The target is a lipocalin-like domain-containing protein from Akkermansia.

Target sequence: MKFSLFLPALFLLAASCSMQPTPARLSGSWIQPVPGQPGHVQGMQLLPDGRAVSINMHTLLYQGWQLDGSRLILTGKSMGNGNSSLFTATSTIDSLSRNTLILNTDGTREIYTRMTDADGR

Starting nanobody binder, numbered sequentially rather than by an antibody scheme: EVQLQASGGGLVQAGGSLRLSCAASRSLSSFDMMGWYRQAPGKQRELVASIFFVNIASYPDSVKGRFAISRDNAENTVYLQMNSLKPEDTAVYYCNTVTFYGDEFWGQGTQVTVSS

Computed backbone of the complex, before any changes:
């Protein structure tokens, strides 16, 4: 007789790939490739005190962030042609893991990877 | 190089709506930013909407809530939806892009005239 062990369907439902968003879990540097520039990255640094800093972005300068449930609220300044404008943008956090952040902004998903400290032990 | 074609301007009554289009000669994924600017006679050109690669949009207070920028990646086109138009919105409207290398490209203007 052959005995097959089947993983129950509940295992798939219990295997969540996304953490509950918290400020501590979101803090850090989140990067993505720059389109058309191999080896270059851009993104955002989210600081524990609520400040945000752009990484290699010159026309979209983050200043602050806050978390509201599963929504990430970013504030900052956009720059162009001698003018600047303040912005507030709200994204849904579609997925959060230790090293991956997926944001959905008005139906467009952006995938970020956590920048690791090269000196980390 | 990048060529931008702005269209959709015209004459509209106050309180009306108009949608501008800006068709790009290459994929929108090659742009860090696309924007709409306007210039009325005797005034400096001003930014009225921006959309960034990460789909964040930005507006000055003078048009916030009335204007909406959007993009269609399949059509390589950026739109400016203008609602609740006022005579003060009368201007030549220009679209521009900024590449990830910092290069700036401008379209030809399209006239928007809002009558009372």
């Amino acid at each position: 007789m052959k005995f097959s062990l089947f993983l129950p369907a509940l295992f798939l439902l219990a295997a969540s790939c996304s953490m509950q968003p918290t400020p501590a879990r979101l803090s850090g540097s989140w990067i993505q490739p720059v389109p058309g520039q191999p080896g270059h990255v851009q993104g955002m640094q989210l600081l524990p005190d609520g400040r945000a800093v752009s990484i290699n972005m010159h026309t979209l300068l983050y200043q602050g962030w806050q978390l509201d449930g599963s929504r990430l609220i970013l504030t900052g300044k956009s720059m162009g042609n001698g003018n600047s404008s303040l912005f507030t943008a709200t994204s849904t956090i579609d997925s959060l893991s230790r090293n991956t952040l997926i944001l959905n902004t008005d139906g467009t998903r952006e995938i970020y990877t956590r920048m690791t400290d090269a000196d980390g032990r | 190089e990048v060529q931008l074609q702005a269209s959709g301007g015209g004459l509209v009554q106050a309180g009306g709506s108009l949608r501008l289009s800006c068709a790009a000669s290459r994929s929108l994924s090659s742009f860090d930013m696309m924007g709409w600017y306007r210039q009325a006679p005797g005034k400096q050109r001003e930014l009225v909407a921006s959309i960034f690669f990460v789909n964040i949009a930005s507006y000055p207070d003078s048009v916030k809530g009335r204007f909406a920028i959007s993009r269609d990646n399949a059509e390589n086109t950026v739109y400016l939806q203008m609602n609740s138009l006022k005579p003060e919105d009368t201007a030549v409207y220009y679209c521009n892009t900024v590449t990830f290398y910092g290069d700036e490209f401008w379209g030809q203007g399209t006239q928007v005239t809002v009558s009372s």

Every structure here, and every gain or loss of binding, is a computed estimate rather than a measurement.

## Trial 1

Q: The binder gets asparagine in place of Ser29, which grazes target Pro35, and tryptophan in place of Phe53, which rests against that proline. Does predicted binding exceed, match or fall short of the starting design's?

A: It falls far short, with no reliable placement on the target. Tryptophan may be too bulky here. The start remains the parent sequence, meaning the best design so far.

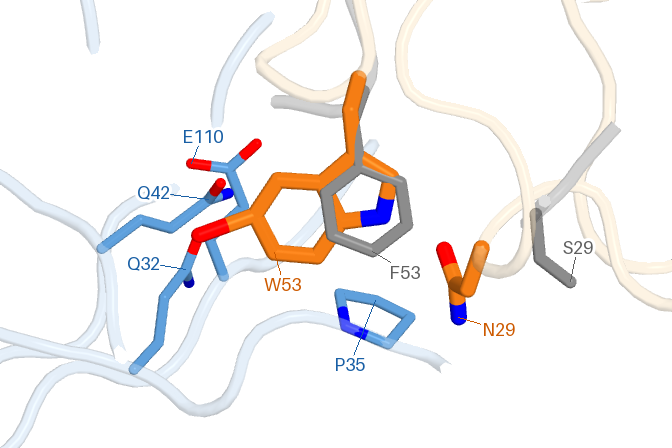
Trp53 and Asn29 near target Pro35 and Glu110, with old side chains gray, new ones orange and target residues blue. The close-ups each come from a single predicted structure, whose polar contacts are dashed; the text goes by what most predictions agree on, which may be fewer bonds.

## Trial 2

Q: Is a gain predicted with histidine in place of Phe52, tyrosine in place of Phe53, proline in place of Val54 and asparagine in place of Tyr101? The old CDR2 residues touch target Thr59, Leu60 and Ser78 (Phe52), Pro35 (Phe53) and Glu110 (Val54). Tyr101 meets target Gln37 and hydrogen-bonds to the Gly36 backbone.

A: No, a loss. The CDR2 contacts persist, His52 and Asn101 hydrogen-bond to target Thr59 and Gln37 respectively, and binder Met33 reaches Thr59. However, the Gly36 bond and binder Phe100's backbone bond to Gln37 vanish, so a looser CDR3 may be the cost.

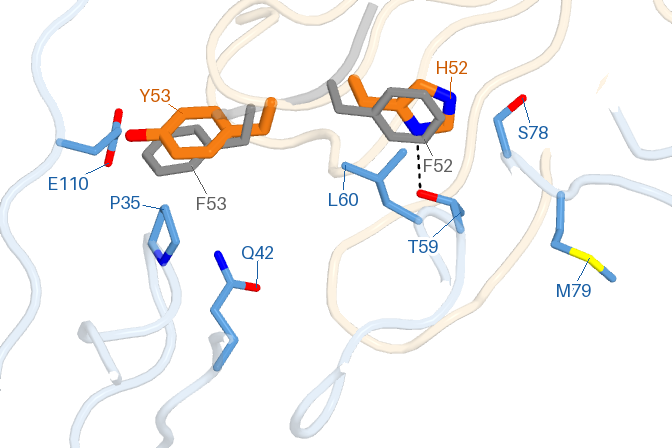
His52 and Tyr53 near target Pro35, Thr59, Leu60 and Ser78.

## Trial 3

Q: Could you check whether tyrosine in place of both Phe52 and Phe100 makes a stronger predicted partner? Phe52 lies against target Thr59, Leu60 and Ser78, and Phe100 against Val34 and Pro35.

A: No, a much weaker one, whose position is uncertain. Either added hydroxyl might be hard to bury.

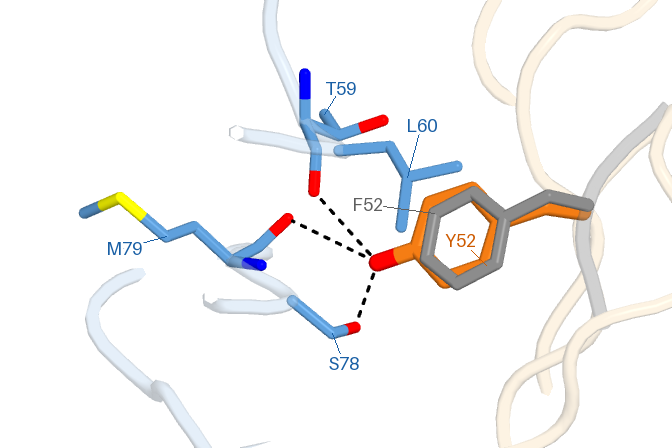
Tyr52 beside target Thr59, Leu60 and Ser78.

## Trial 4

Q: Ile56 nestles against target Leu60, Phe87 and Ala89, while Val98 makes no lasting contact. Is the target modelled as more firmly bound with tryptophan in place of Ile56 and serine in place of Val98?

A: No, far less firmly, with no dependable fit. Tryptophan may overfill this hydrophobic patch.

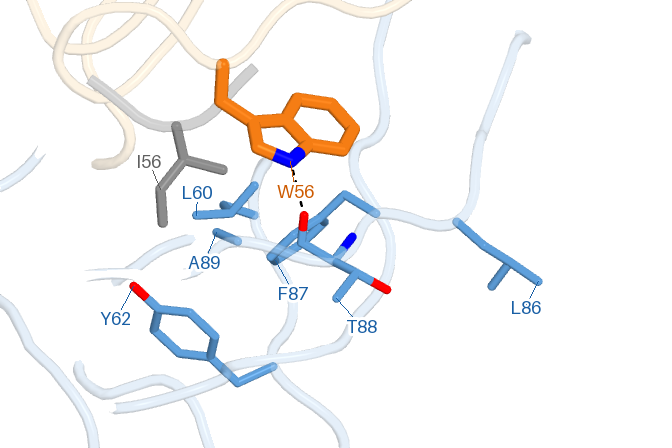
Trp56 near target Leu60, Phe87 and Ala89.

## Trial 5

Q: Take tyrosine in place of Phe52 and Phe53, alanine in place of Ser58 and methionine in place of Tyr59. The phenylalanines cover target Leu60 and Pro35 respectively, Ser58 hydrogen-bonds to Ser78, and Tyr59 brushes Ser85. Does predicted affinity go up or down?

A: Sharply down, and the binder's placement is unresolved. Tyr52, shared with trial 3, is one suspect.

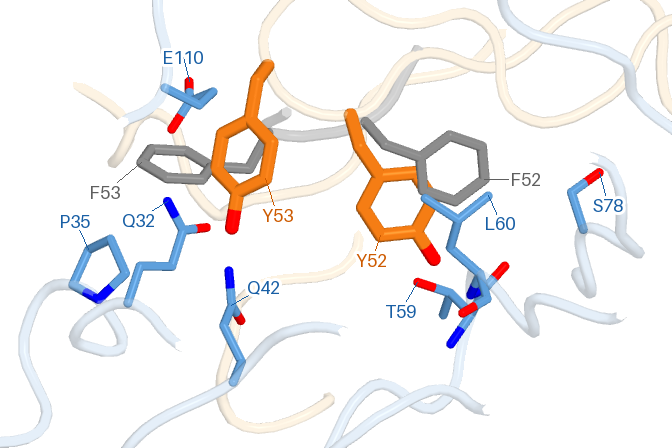
Tyr52 and Tyr53 overlaid on the parent's pose, near target Pro35, Thr59 and Leu60.

## Trial 6

Q: Ser30 has no steady contact, and Glu104 only skims target Asn81. With glycine in place of Ser30 and aspartate in place of Glu104, does predicted binding match the parent sequence's?

A: It falls far short, with no trustworthy arrangement. The contacts do not explain this.

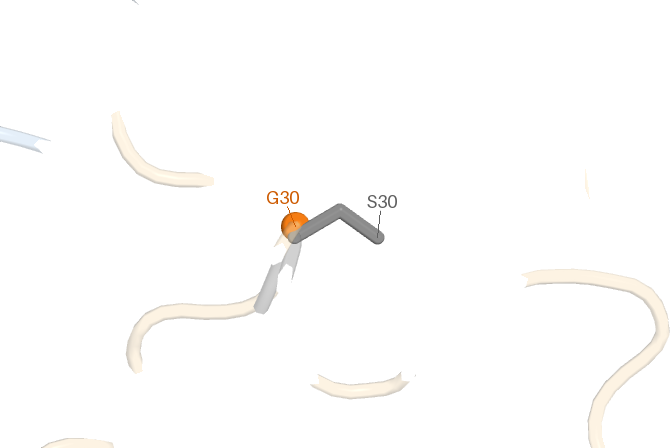
Gly30 overlaid on the parent's pose, with no target residue close enough to draw.

## Trial 7

Q: Should we expect a gain from asparagine in place of Asp32 and Val54, tyrosine in place of Phe52 and glutamate in place of Phe100? Asp32 hydrogen-bonds to target Thr59, Val54 touches Glu110, Phe52 covers Leu60, and Phe100 covers Val34 and Pro35.

A: No, a large loss, without a settled complex. Charged glutamate probably suits the nonpolar Val34 and Pro35 poorly, though Tyr52 is also present.

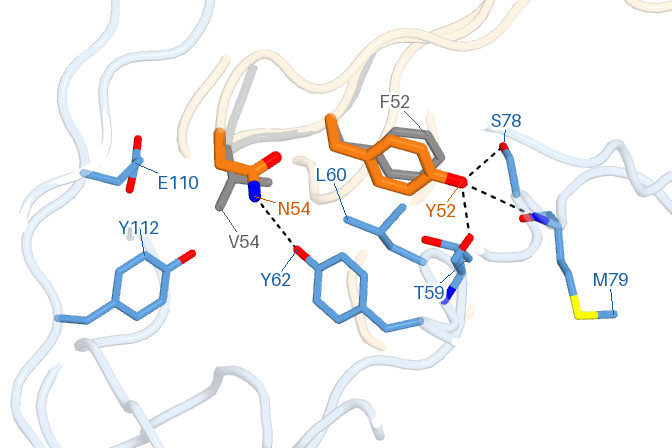
Tyr52 and Asn54 near target Thr59, Leu60 and Glu110.

## Trial 8

Q: Is a stronger partner predicted with serine in place of Asp32, threonine in place of Phe53, histidine in place of Phe100 and phenylalanine in place of Tyr101? Asp32 bonds to target Thr59, and the three old rings line the target's loop from Val34 to Gln37.

A: No, a weaker one, of uncertain orientation. Thinner nonpolar cover over target Pro35 may contribute.

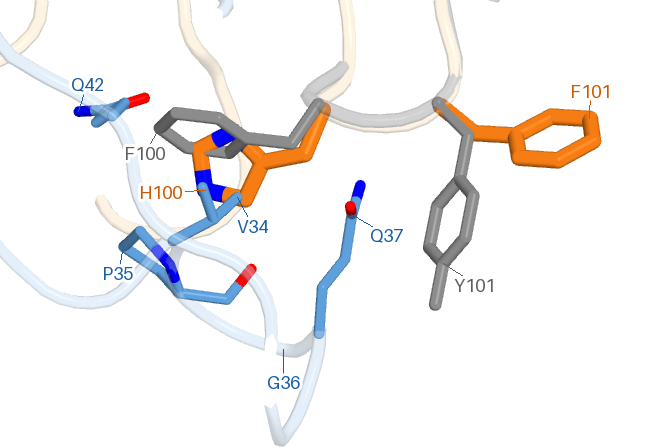
His100 and Phe101 overlaid on the parent's pose, along target Val34 to Gln37.

## Trial 9

Q: Asn55 hydrogen-bonds to target Thr108 and the Thr105 backbone, and Phe100 leans on Val34 and Pro35. Is a firmer hold expected with glutamine in place of both?

A: No, a far looser one, with no clear docking position. Glutamine may be a poor substitute for Phe100's nonpolar ring, but the two edits cannot be separated.

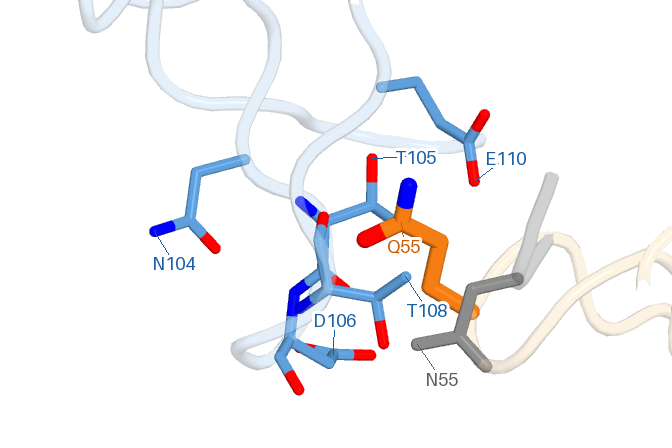
Gln55 overlaid on the parent's pose, near target Thr105 and Thr108.

## Trial 10

Q: Which way does predicted affinity move with arginine in place of Val54 and Tyr101, glycine in place of Asn55 and alanine in place of Ser58? Val54 touches target Glu110. Tyr101 hydrogen-bonds to target Gly36, Asn55 to Thr105 and Thr108, and Ser58 to Ser78.

A: Far up, and this becomes the parent sequence. Arg54 forms a salt bridge with target Glu110, lies against Leu60 and hydrogen-bonds to Tyr62, Ser91 and Thr105. Gly55, Ala58 and Arg101 give up the old hydrogen bonds, though Arg101 still touches target Gln37.

Binder Met33 gains target Gly80 and Asn81, binder Leu47 also reaches Asn81, and Phe53 leaves target Pro35. The long, charged arginine at 54 plausibly helps by reaching polar groups that valine cannot, but no edit is tested alone.

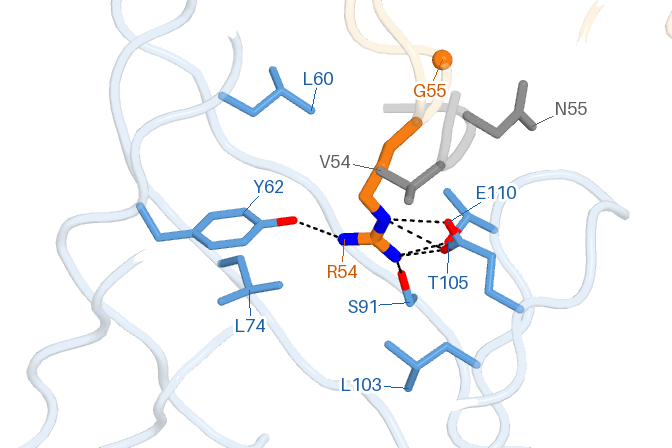
Arg54 and Gly55 near target Tyr62, Ser91, Thr105 and Glu110.

## Trial 11

Q: Consider arginine in place of Phe52, methionine in place of Phe53, valine in place of Ile56 and glycine in place of Ala58. Phe52 now spans target Thr59, Leu60 and Ser78 to Gly80, Ile56 meets Leu60, Phe87 and Ala89, and the other two touch only lightly. Does predicted binding exceed the parent sequence's?

A: It falls far short, with no credible placement. Burying a charge beside target Leu60 could be costly.

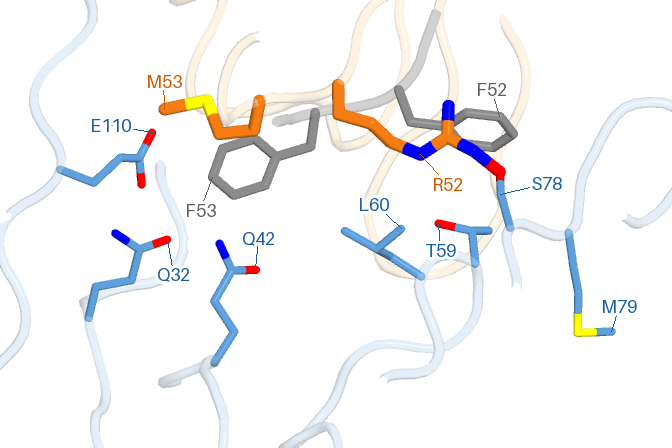
Arg52 and Met53 near target Thr59, Leu60 and Glu110.

## Trial 12

Q: Is a gain computed for lysine in place of Gly35, tyrosine in place of Phe52, phenylalanine in place of Arg54 and proline in place of Ile56? Gly35 grazes target Asn81, Arg54 pairs with Glu110, and Phe52 and Ile56 share Leu60.

A: No, a heavy loss, leaving the geometry in doubt. The salt bridge becomes impossible, and proline at 56 may distort CDR2.

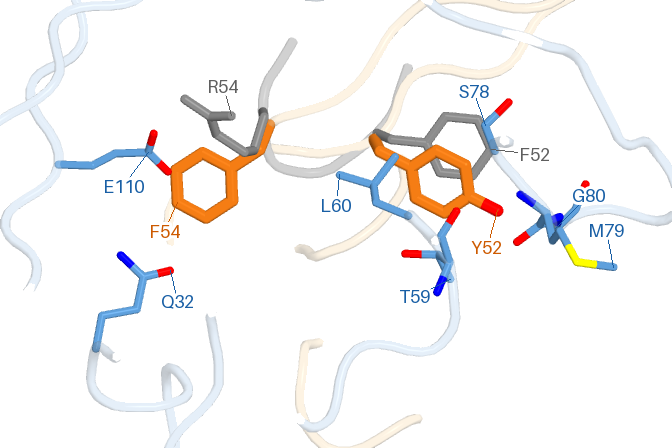
Phe54 and Tyr52 overlaid on the parent's pose, near target Thr59, Leu60 and Glu110.

## Trial 13

Q: Would methionine in place of Phe52 and Phe100, glycine in place of Arg54 and leucine in place of Arg101 make a stronger predicted partner? In that order, the old residues contact target Leu60, Pro35, Glu110 and Gln37, among others.

A: No, a far weaker one that finds no definite seat. Trading two rings for flexible chains, with glycine at 54, may leave the surface too floppy.

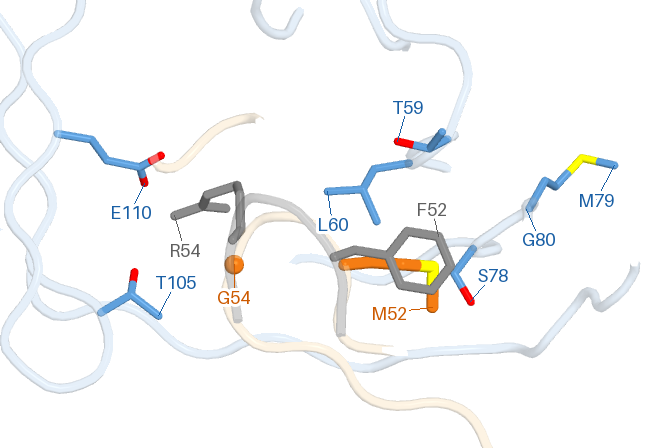
Met52 and Gly54 overlaid on the parent's pose, near target Leu60, Thr105 and Glu110.

## Trial 14

Q: Is the modelled grip firmer with tyrosine in place of Met33, valine in place of Phe52, and leucine in place of Ile56 and Ala58? Met33 and Phe52 both touch target Thr59 and Gly80, Ile56 meets Phe87, and Ala58 skims Ser78.

A: No, much less firm, with no convincing fit. Shape probably matters here as well as hydrophobicity.

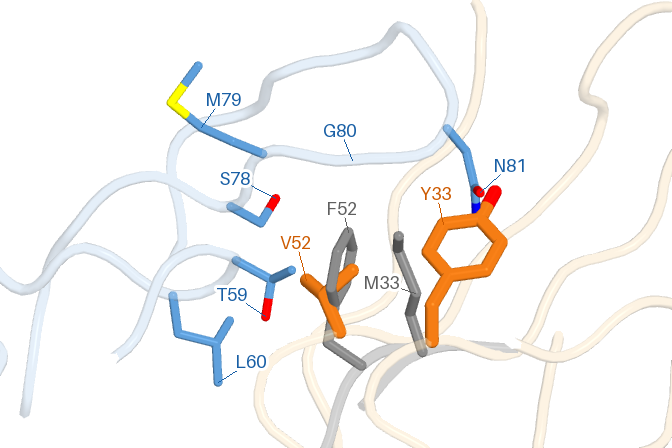
Val52 and Tyr33 overlaid on the parent's pose, near target Thr59, Gly80 and Asn81.

## Trial 15

Q: Try threonine in place of Ser29, leucine in place of Asp32, tyrosine in place of Phe52 and asparagine in place of Phe53. Asp32 hydrogen-bonds to target Thr59, Phe52 sits against it, and the others make glancing contacts. Does predicted affinity rise or fall?

A: It falls steeply, and placement is unreliable. Leucine cannot supply the side-chain hydrogen bond, and Tyr52 again accompanies a loss.

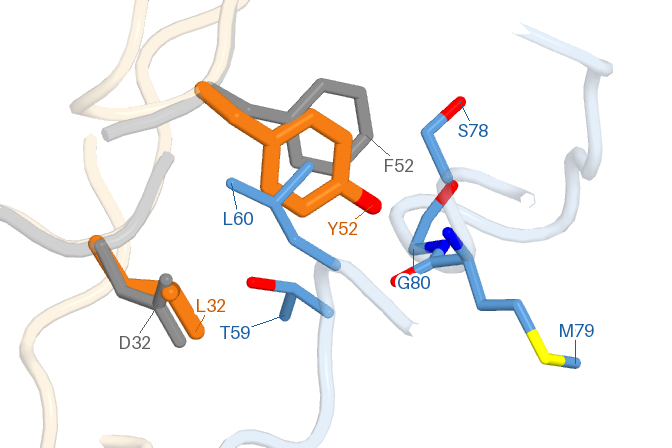
Tyr52 and Leu32 overlaid on the parent's pose, near target Thr59, Leu60 and Ser78.

## Trial 16

Q: Arg54 holds a polar network around target Glu110, while Asn96 brushes Asn81. Is predicted binding retained with leucine in place of Arg54 and phenylalanine in place of Asn96?

A: It falls well short, with no assured orientation. Leucine may forfeit the network without compensation, or phenylalanine may crowd target Asn81.

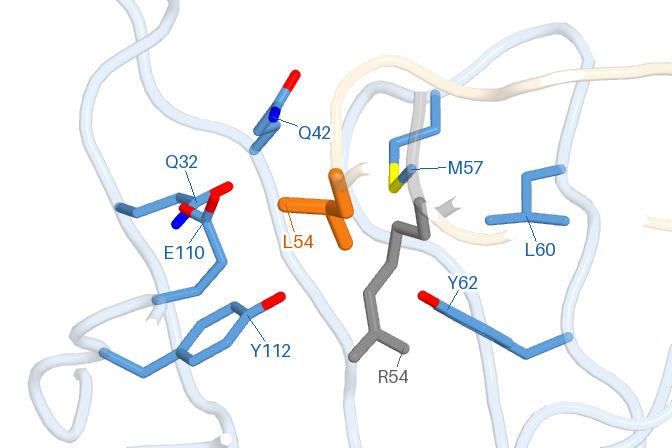
Leu54 near target Leu60, Tyr62 and Glu110.

## Trial 17

Q: Ser50 hydrogen-bonds to target Asn81, and Phe52 covers Thr59, Leu60 and Ser78 to Gly80. Should glutamine in place of Ser50 and leucine in place of Phe52 count as a predicted gain?

A: No, a large loss, with the complex poorly defined. This surface may need a short side chain at 50, a flat ring at 52, or both.

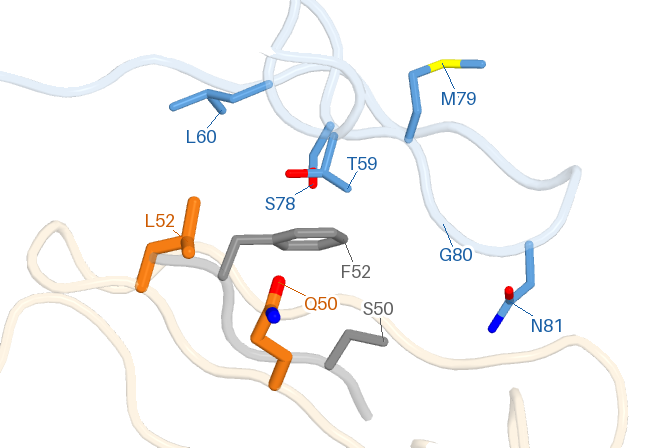
Leu52 and Gln50 near target Thr59, Ser78 and Asn81.

## Trial 18

Q: Phe52 lies on target Thr59, Leu60 and Ser78 to Gly80, and Arg54 bonds to Tyr62, Ser91, Thr105 and Glu110. Do histidine in place of Phe52 and proline in place of Arg54 give a stronger predicted partner?

A: Yes, a stronger one, which becomes the parent sequence. The binder shifts. His52 keeps a ring against target Leu60 while hydrogen-bonding to Thr59 and Ser78, and Pro54 rests on Leu60. Binder Phe53 gains target Pro35 and Glu110, Ser50 switches its bond from target Asn81 to Ser78, and Met33 and Leu47 leave Asn81.

Histidine's polar ring seems suited to the two hydroxyls, and proline may stiffen the loop enough to offset the lost salt bridge. The same pair appears in trial 2's loss, so its value likely depends on the surrounding residues.

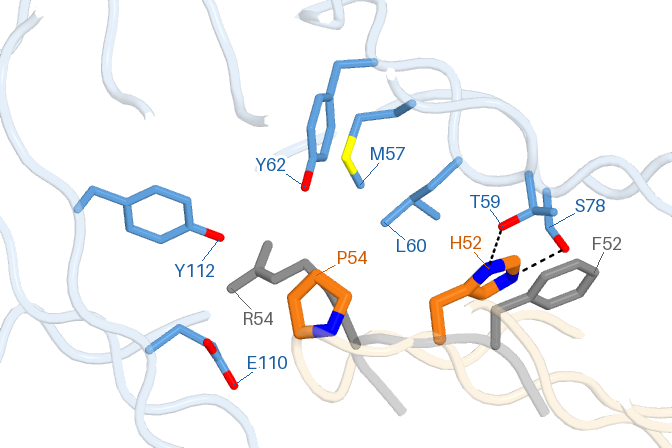
Pro54 and His52 near target Thr59, Leu60 and Ser78.

## Trial 19

Q: Is firmer binding expected with asparagine in place of Asp32, tyrosine in place of Ala57 and Phe100, and glutamine in place of Arg101? Asp32 bonds to target Thr59, Phe100 covers Val34 and Pro35, and Ala57 and Arg101 graze Phe87 and Gln37 respectively.

A: No, binding is predicted to be far weaker, with no secure placement. Asn32 and Tyr100 each appear in earlier losses, but neither is isolated.

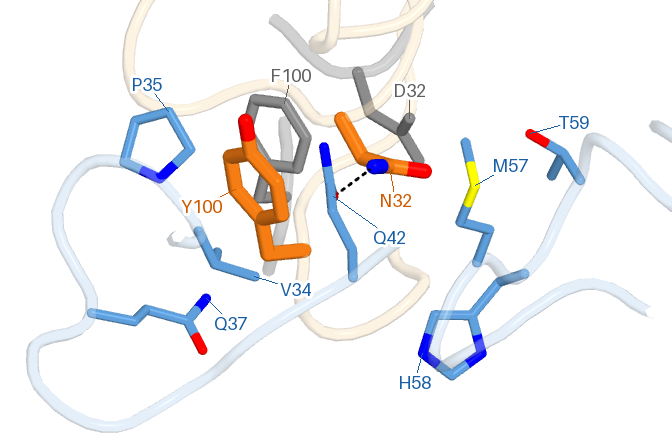
Tyr100 and Asn32 near target Val34, Pro35 and Thr59.

## What the target wants

The best design is trial 18's, predicted to bind far better than the start through a confidently modelled interface. It carries His52, Pro54, Gly55, Ala58 and Arg101.

Final sequence: EVQLQASGGGLVQAGGSLRLSCAASRSLSSFDMMGWYRQAPGKQRELVASIHFPGIAAYPDSVKGRFAISRDNAENTVYLQMNSLKPEDTAVYYCNTVTFRGDEFWGQGTQVTVSS

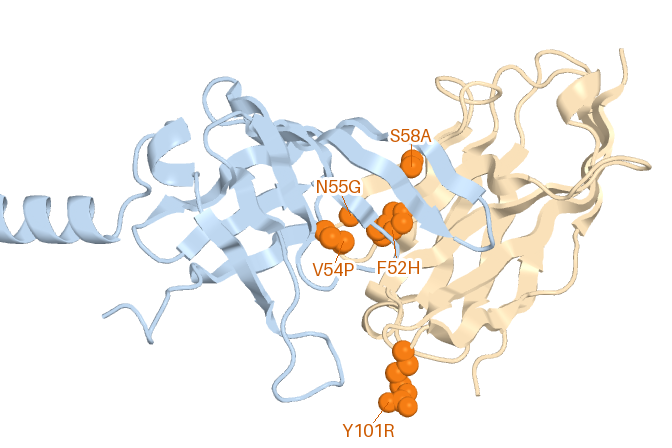
The final complex, with the target pale blue, the binder pale orange and changed side chains as orange spheres.

The predictions favor an interface centred on target Thr59, Leu60 and Ser78. Binder position 52 suits a compact ring, in the best design a histidine that bonds to both hydroxyls, flanked by Asp32 and Met33 on Thr59 and Ser50 on Ser78. Position 54 accommodates either arginine reaching target Glu110 or, alongside His52, proline against Leu60.

Nonpolar binder residues cover two patches: Ile56 on target Leu60, Tyr62, Phe87 and Ala89, and Phe53 and Phe100 around target Pro35, with Phe100's backbone bonding to Gln37. At the edges, binder Tyr37 and Asn96 hydrogen-bond to target Asn81, Trp106 lies against it, and Arg71 bonds to target Thr108. The starting hydrogen bonds from binder positions 55, 58 and 101 appear dispensable.

The predictions disfavor tyrosine, arginine or aliphatic chains at 52, and replacing Asp32, Phe53, Ile56 or Phe100. Since every trial combines edits, these cautions rest on recurring patterns rather than isolated effects.